The target was a DUF4625 domain-containing protein from Bacteroidota.

Target sequence: MKKIAPFFLLLLANMYCSKNNGSSDDRVAPAITLSSPAQGQTFAGNQVVAITGTITDAEKIAEVHIHISNTDNGSLLVDIHRYPGTGNYALNETFTIPGNGTYRIQVIAKDNSANEGRTTVSISSN

Starting nanobody, numbered sequentially rather than by an antibody scheme: QVKLEESGGGSVQTGGSLRLTCAASGRTGSIKNMGWFRQAPGKEREFVSGIEWSDGFTGYADSVKGRFTISRDNAKNTVDLQMNSLKPEDTAIYYCAATTEWSGLNDPEKYGYWGQGTQVTVSS

All structures and binding outcomes here were computed predictions, and none was measured in an experiment.

The first candidate, F57D+N106Q, was predicted to bind far less tightly than the starting design, which served as the reference. The binder's Phe57, in CDR2, had rested against the target's Ser69, Thr71, Gly74 and Arg104, while its Asn106, in CDR3, had touched the target's Ser75. The candidate had no reliable pose from which to read new contacts. Aspartate might seem a natural partner for arginine, but it is small, costly to bury and unable to cover the surface that a ring does. That was a plausible cause, although the longer glutamine could also have contributed.

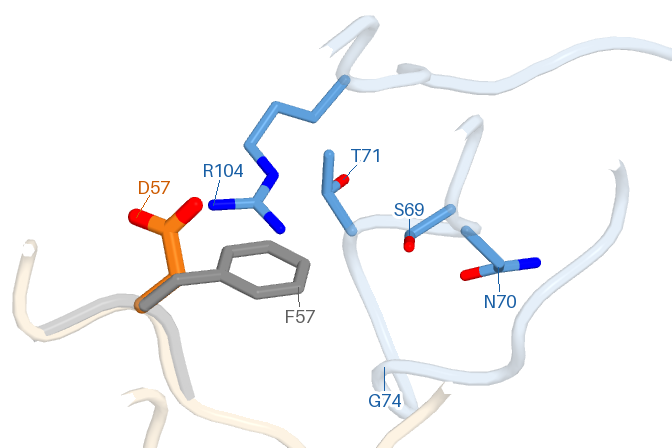
F57D, laid onto the earlier pose near the target's Ser69, Thr71, Gly74 and Arg104, with the old side chain in gray, the new one in orange and target residues in blue. Dashes in these pictures mark polar contacts in a single prediction; the description keeps to bonds found in a majority of the models.

Were the binder to take on W102Q, the expected result would be essentially no change in binding. Its Trp102, in CDR3, had lain across the target's Glu63, His65, Ile108, Lys110 and Glu116, with a hydrogen bond to Glu116. Glutamine kept only the packing against His65 and Ile108, and the binder's Lys32 now sat near the like-charged target Arg118. The contacts did not explain why these changes cost so little, but the full bulk of tryptophan appeared dispensable. The reference was kept.

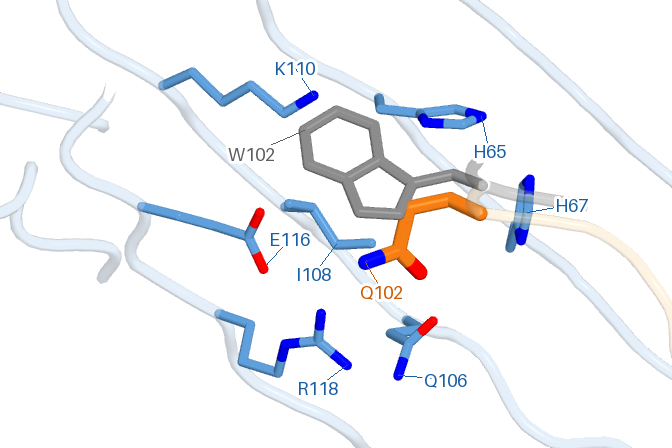
W102Q beside the target's His65, Ile108, Lys110 and Glu116.

Following F57W+G59Q, predicted binding was reduced, and the candidate was set aside. Both replacements lay in CDR2, where the binder's Gly59 had only grazed the target loop at Asp72, Asn73 and Gly74, next to the patch covered by Phe57. No trustworthy pose emerged. Tryptophan preserved aromatic character but enlarged the ring, and glutamine added a side chain where there had been none, so either might have crowded that loop.

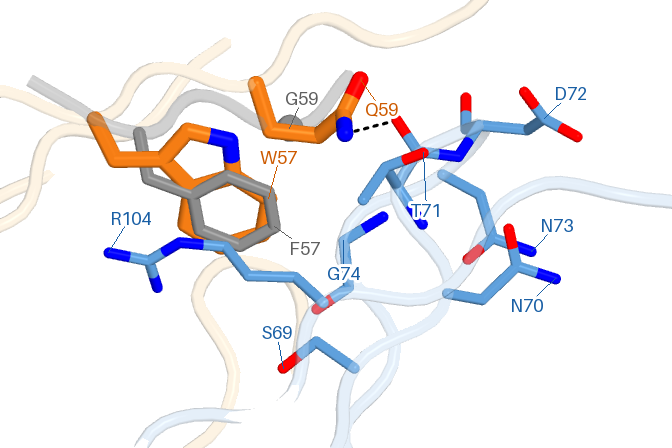
F57W+G59Q near the target's Ser69, Thr71, Asp72, Asn73, Gly74 and Arg104.

The D55N+F57S candidate was computed to bind much less tightly than the reference. The binder's Asp55, in CDR2, had formed a salt bridge with the target's Arg104 and a hydrogen bond with its Gln106. Asparagine has nearly the same shape but no charge, and serine retains little of phenylalanine's packing surface. The pair thus removed both a counter-charge and a ring from around the same target arginine. That could explain why the binder could no longer be placed with confidence, though the blame could not be divided.

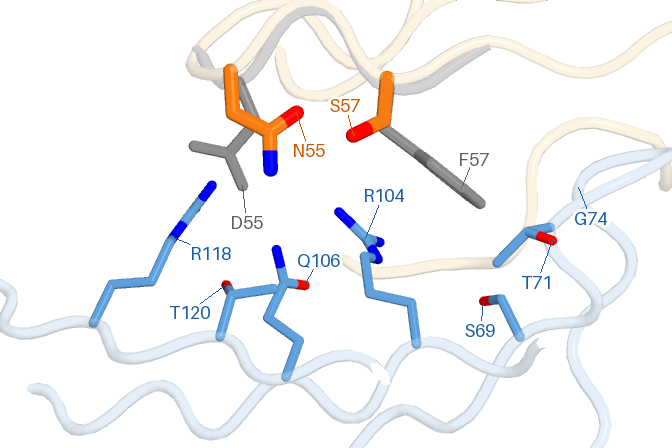
D55N+F57S, laid onto the earlier pose, with the target's Ser69, Thr71, Arg104 and Gln106.

With K32N+L105Y, the modelled result was a loss of binding. The binder's Lys32, in CDR1, had made a salt bridge to the target's Glu116, which a short, neutral asparagine could not reproduce. Its Leu105, in CDR3, had packed against the target's Gly74 and shared a backbone-to-backbone hydrogen bond with it. Such a bond needs no particular side chain, but it does need a close approach, which a long tyrosine might have hindered. With the new pose uncertain, both explanations remained conjecture.

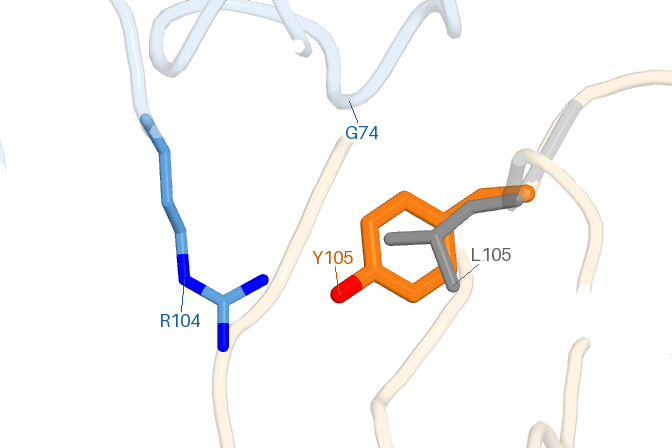
L105Y near the target's Gly74 and Arg104.

After W102H+L105T, predicted binding was greatly reduced, and no dependable pose remained. Histidine offered a smaller, more polar ring to the target surface around His65 and Ile108. Threonine put a short, beta-branched side chain where the binder's Leu105 had met the target's Gly74. Since binder position 102 had already tolerated glutamine, suspicion leaned toward the loss of leucine, but neither of these replacements was tested alone.

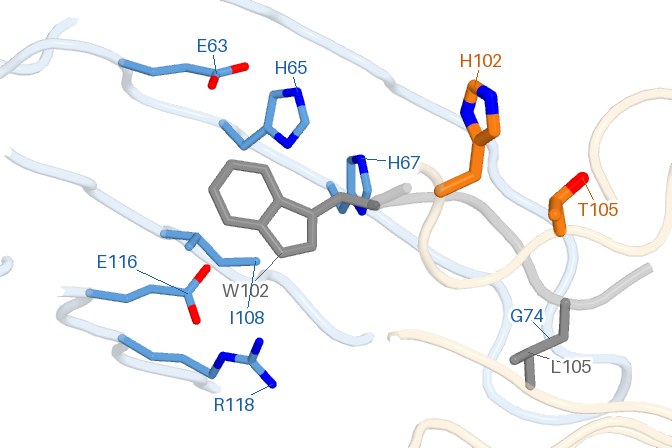
W102H+L105T, laid onto the earlier pose, with the target's His65, Gly74, Ile108 and Glu116.

The K32Y+E52Q candidate was predicted to bind more tightly and became the new reference. At binder position 32, the salt bridge to the target's Glu116 gave way to a hydrogen bond from tyrosine to the target's Lys110. In CDR2, the binder's Glu52 had made a salt bridge to the target's Arg104 and a hydrogen bond to its Gln106, and glutamine hydrogen-bonded to both. The binder's Trp102 also lost its packing against the target's His65 and Lys110.

Giving up salt bridges was therefore compatible with a better prediction. Exposed ion pairs often contribute little because water competes for them, and removing the binder's lysine may have eased repulsion from the target's Lys110 and Arg118. The gain belonged to the pair, as neither replacement was isolated.

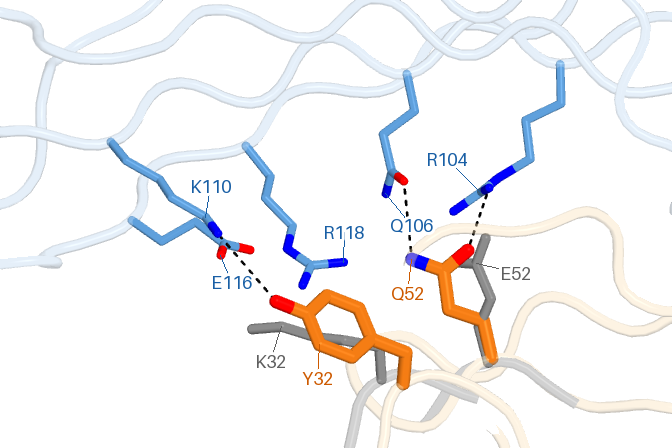
K32Y+E52Q with the target's Arg104, Gln106, Lys110 and Glu116.

Were this reference to take on G104W+N106G, a large loss of binding would be expected. The binder's Gly104, in CDR3, had just brushed the target's Gly74, Ser75 and Leu76, and its Asn106 had leaned on Ser75. The candidate gave no credible pose. Light contact at a glycine need not mean spare room: glycine may be what lets two loops approach, and it permits backbone angles that other residues resist. Tryptophan could have spoiled either property, while the new glycine removed the side chain that had met the target's Ser75.

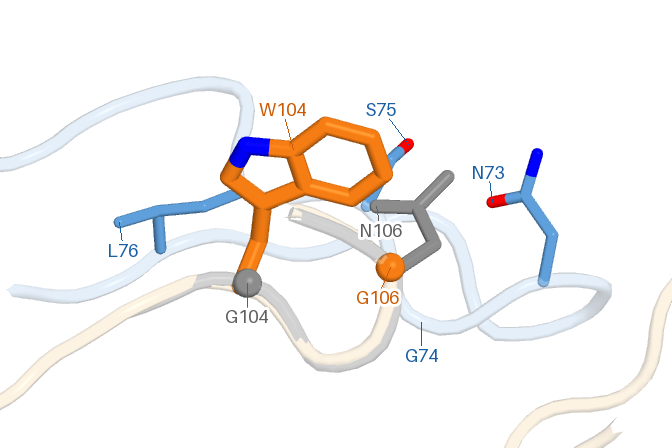
G104W+N106G, laid onto the earlier pose, beside the target's Gly74, Ser75 and Leu76.

Following W102Y, computed binding was enhanced, and this candidate became the reference. In the preceding reference, the binder's Trp102 had packed against the target's His67, Ile108 and Arg118. Tyrosine stayed on His67 and Ile108 but left Arg118. The replacement was made alone and so earned the credit, although no new contact accounted for it. Perhaps the narrower ring, with its polar tip, sat more comfortably on strands that mixed hydrophobic and charged side chains.

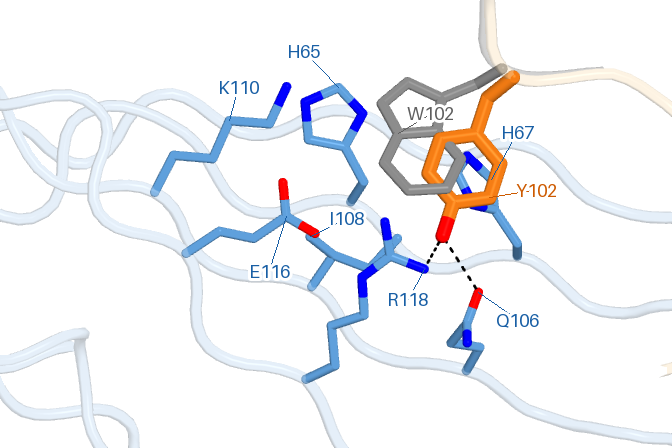
W102Y with the target's His67, Ile108 and Arg118.

The Y102N+S103L candidate was modelled as binding far less tightly than the reference and had no convincing pose. Asparagine removed the binder's ring from the target's His67 and Ile108. Next door in CDR3, the binder's Ser103 had made only glancing contact with the target's Leu76. A leucine there might in principle have added hydrophobic packing, but it also demanded more space. Lost packing, crowding or a reshaped CDR3 could each have been responsible.

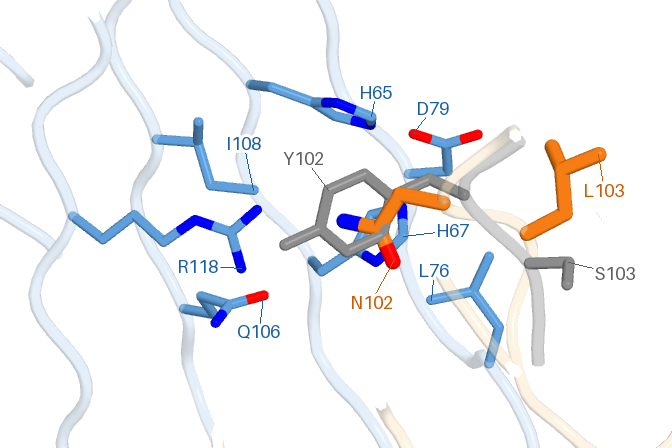
Y102N+S103L near the target's His67, Leu76 and Ile108.

With F57Q+N106S, the predicted result was a steep loss of binding, and the binder's placement was again uncertain. Flexible, polar glutamine replaced the flat face that the binder's Phe57 had presented to the target's Ser69, Thr71, Gly74 and Arg104. Serine shortened the binder side chain that had touched the target's Ser75. Every candidate that changed Phe57 had now fared worse, suggesting that its size and shape suited this patch, with the caveat that each had carried a second replacement.

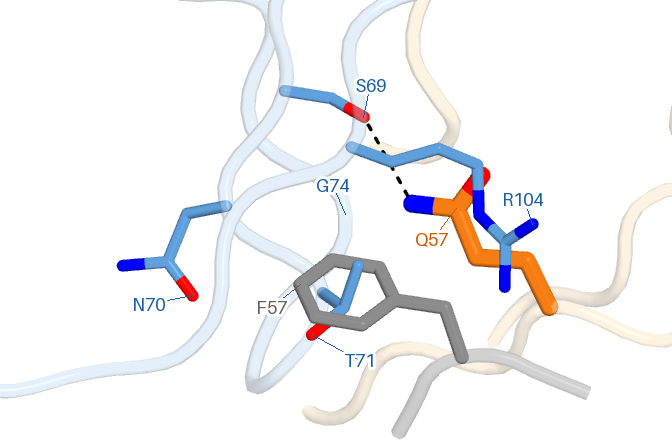
F57Q near the target's Ser69, Thr71, Gly74 and Arg104.

After G104V, binding was predicted to be sharply reduced. This time the binder's Gly104 was changed alone, and even valine left no reliable pose against the target's Gly74, Ser75 and Leu76. Together with the earlier tryptophan candidate, this suggested that the position needed glycine's small size, its backbone freedom or both. A disturbance there could also have displaced the binder's adjacent Leu105 and its backbone bond to the target.

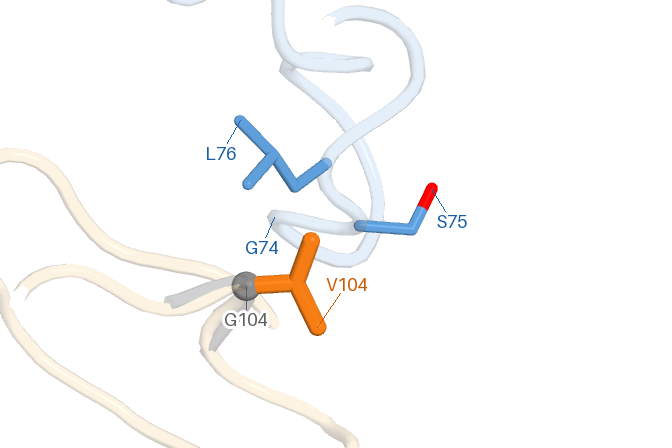
G104V, laid onto the earlier pose, beside the target's Gly74, Ser75 and Leu76.

The Y102S candidate was expected to bind less tightly than the reference and was not kept. Serine traded the binder's packing against the target's His67 and Ile108 for a hydrogen bond to His67, and the binder's Tyr32 gained a hydrogen bond to the same histidine. The added polar contacts apparently did not repay the lost surface. Tryptophan, glutamine and tyrosine had all reached the target's Ile108, whereas serine did not, so reach may have mattered more than aromaticity itself.

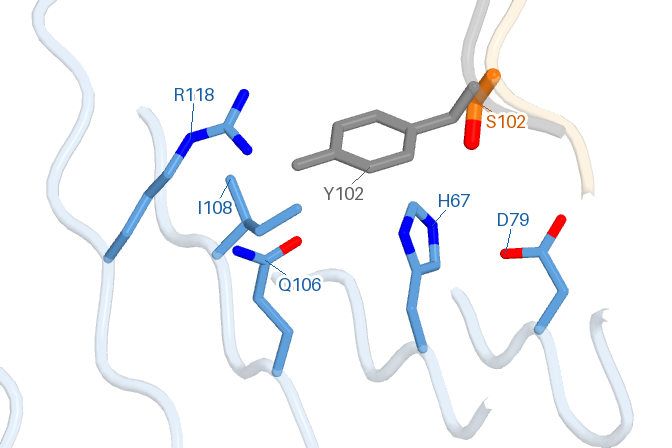
Y102S with the target's His67 and Ile108.

Were the reference to take on N33Y, the computed result would be a severe loss of binding. The binder's Asn33, in CDR1, had made no consistent contact with the target, and the tyrosine candidate had no trustworthy pose, so contacts offered no explanation. One possibility was that the bulky ring disturbed the arrangement of the binder's own loops.

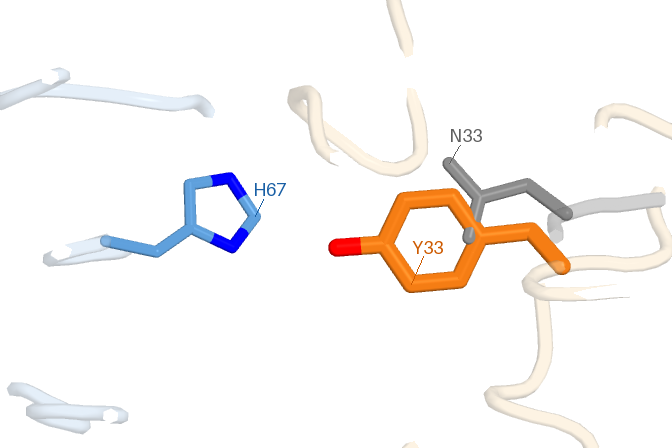
N33Y near the target's His67.

Following N106D+P108L, predicted binding was enhanced, and the candidate became the reference. The binder's Asp106 kept asparagine's packing against the target's Ser75 and added a hydrogen bond to it, consistent with a carboxylate being a good acceptor in nearly the same shape. Neither proline nor leucine at binder position 108 touched the target consistently. The new bond was the visible explanation, but removing proline might also have let CDR3 settle differently, and the effects were not separated.

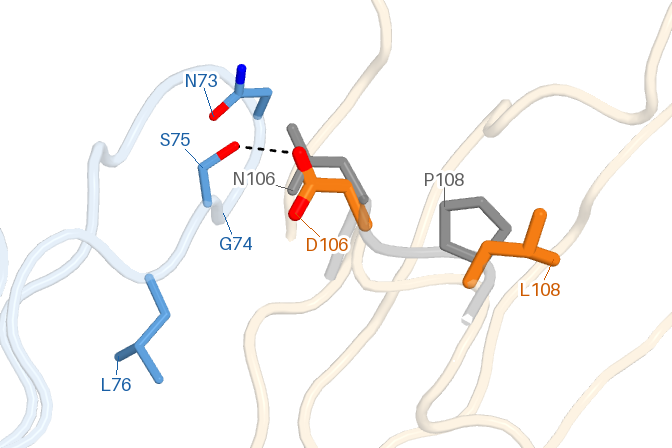
N106D+P108L beside the target's Asn73, Gly74, Ser75 and Leu76.

That candidate was the best overall, carrying K32Y+E52Q+W102Y+N106D+P108L. It had a confidently modelled interface and was predicted to bind far better than the starting design.

Final sequence: QVKLEESGGGSVQTGGSLRLTCAASGRTGSIYNMGWFRQAPGKEREFVSGIQWSDGFTGYADSVKGRFTISRDNAKNTVDLQMNSLKPEDTAIYYCAATTEYSGLDDLEKYGYWGQGTQVTVSS

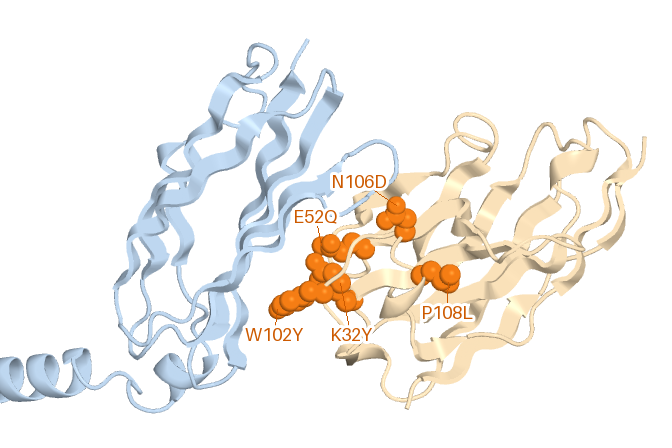
The final complex, with the target in pale blue, the binder in pale orange and the side chains that differ from the start as orange spheres.

On the target's strands, the predictions favored substantial side chains surrounded by hydrogen-bonding groups. In the final model, the binder's Tyr102 covered the target's His65, His67, Ile108 and Lys110 and hydrogen-bonded to Glu116, while the binder's Phe57 lay on the target's Ser69, Thr71, Gly74 and Arg104. The binder's Tyr32 now bonded to the target's His67 and Gln106, and its neutral Gln52 to Arg104, Gln106 and Arg118. The binder's Ser54 also bonded to the target's Arg118, and its acidic Asp55 kept the salt bridge to Arg104.

Along the target's loop from Asp72 to Leu76, the predictions favored a close backbone fit. The binder's Tyr60 and Leu105 made backbone hydrogen bonds to the target's Asp72 and Gly74, respectively. Its framework Lys65 formed a salt bridge with the target's Asp72, and its Asp106 supplied a short polar partner for Ser75.

The clearest things to avoid, each predicted from a lone replacement, were a bulky side chain in place of the binder's Gly104, a large ring at Asn33 and shrinking Tyr102 to serine. Paired replacements argued more tentatively for preserving the binder's Phe57, Leu105 and Asp55, and for keeping Gly59 and Ser103 small.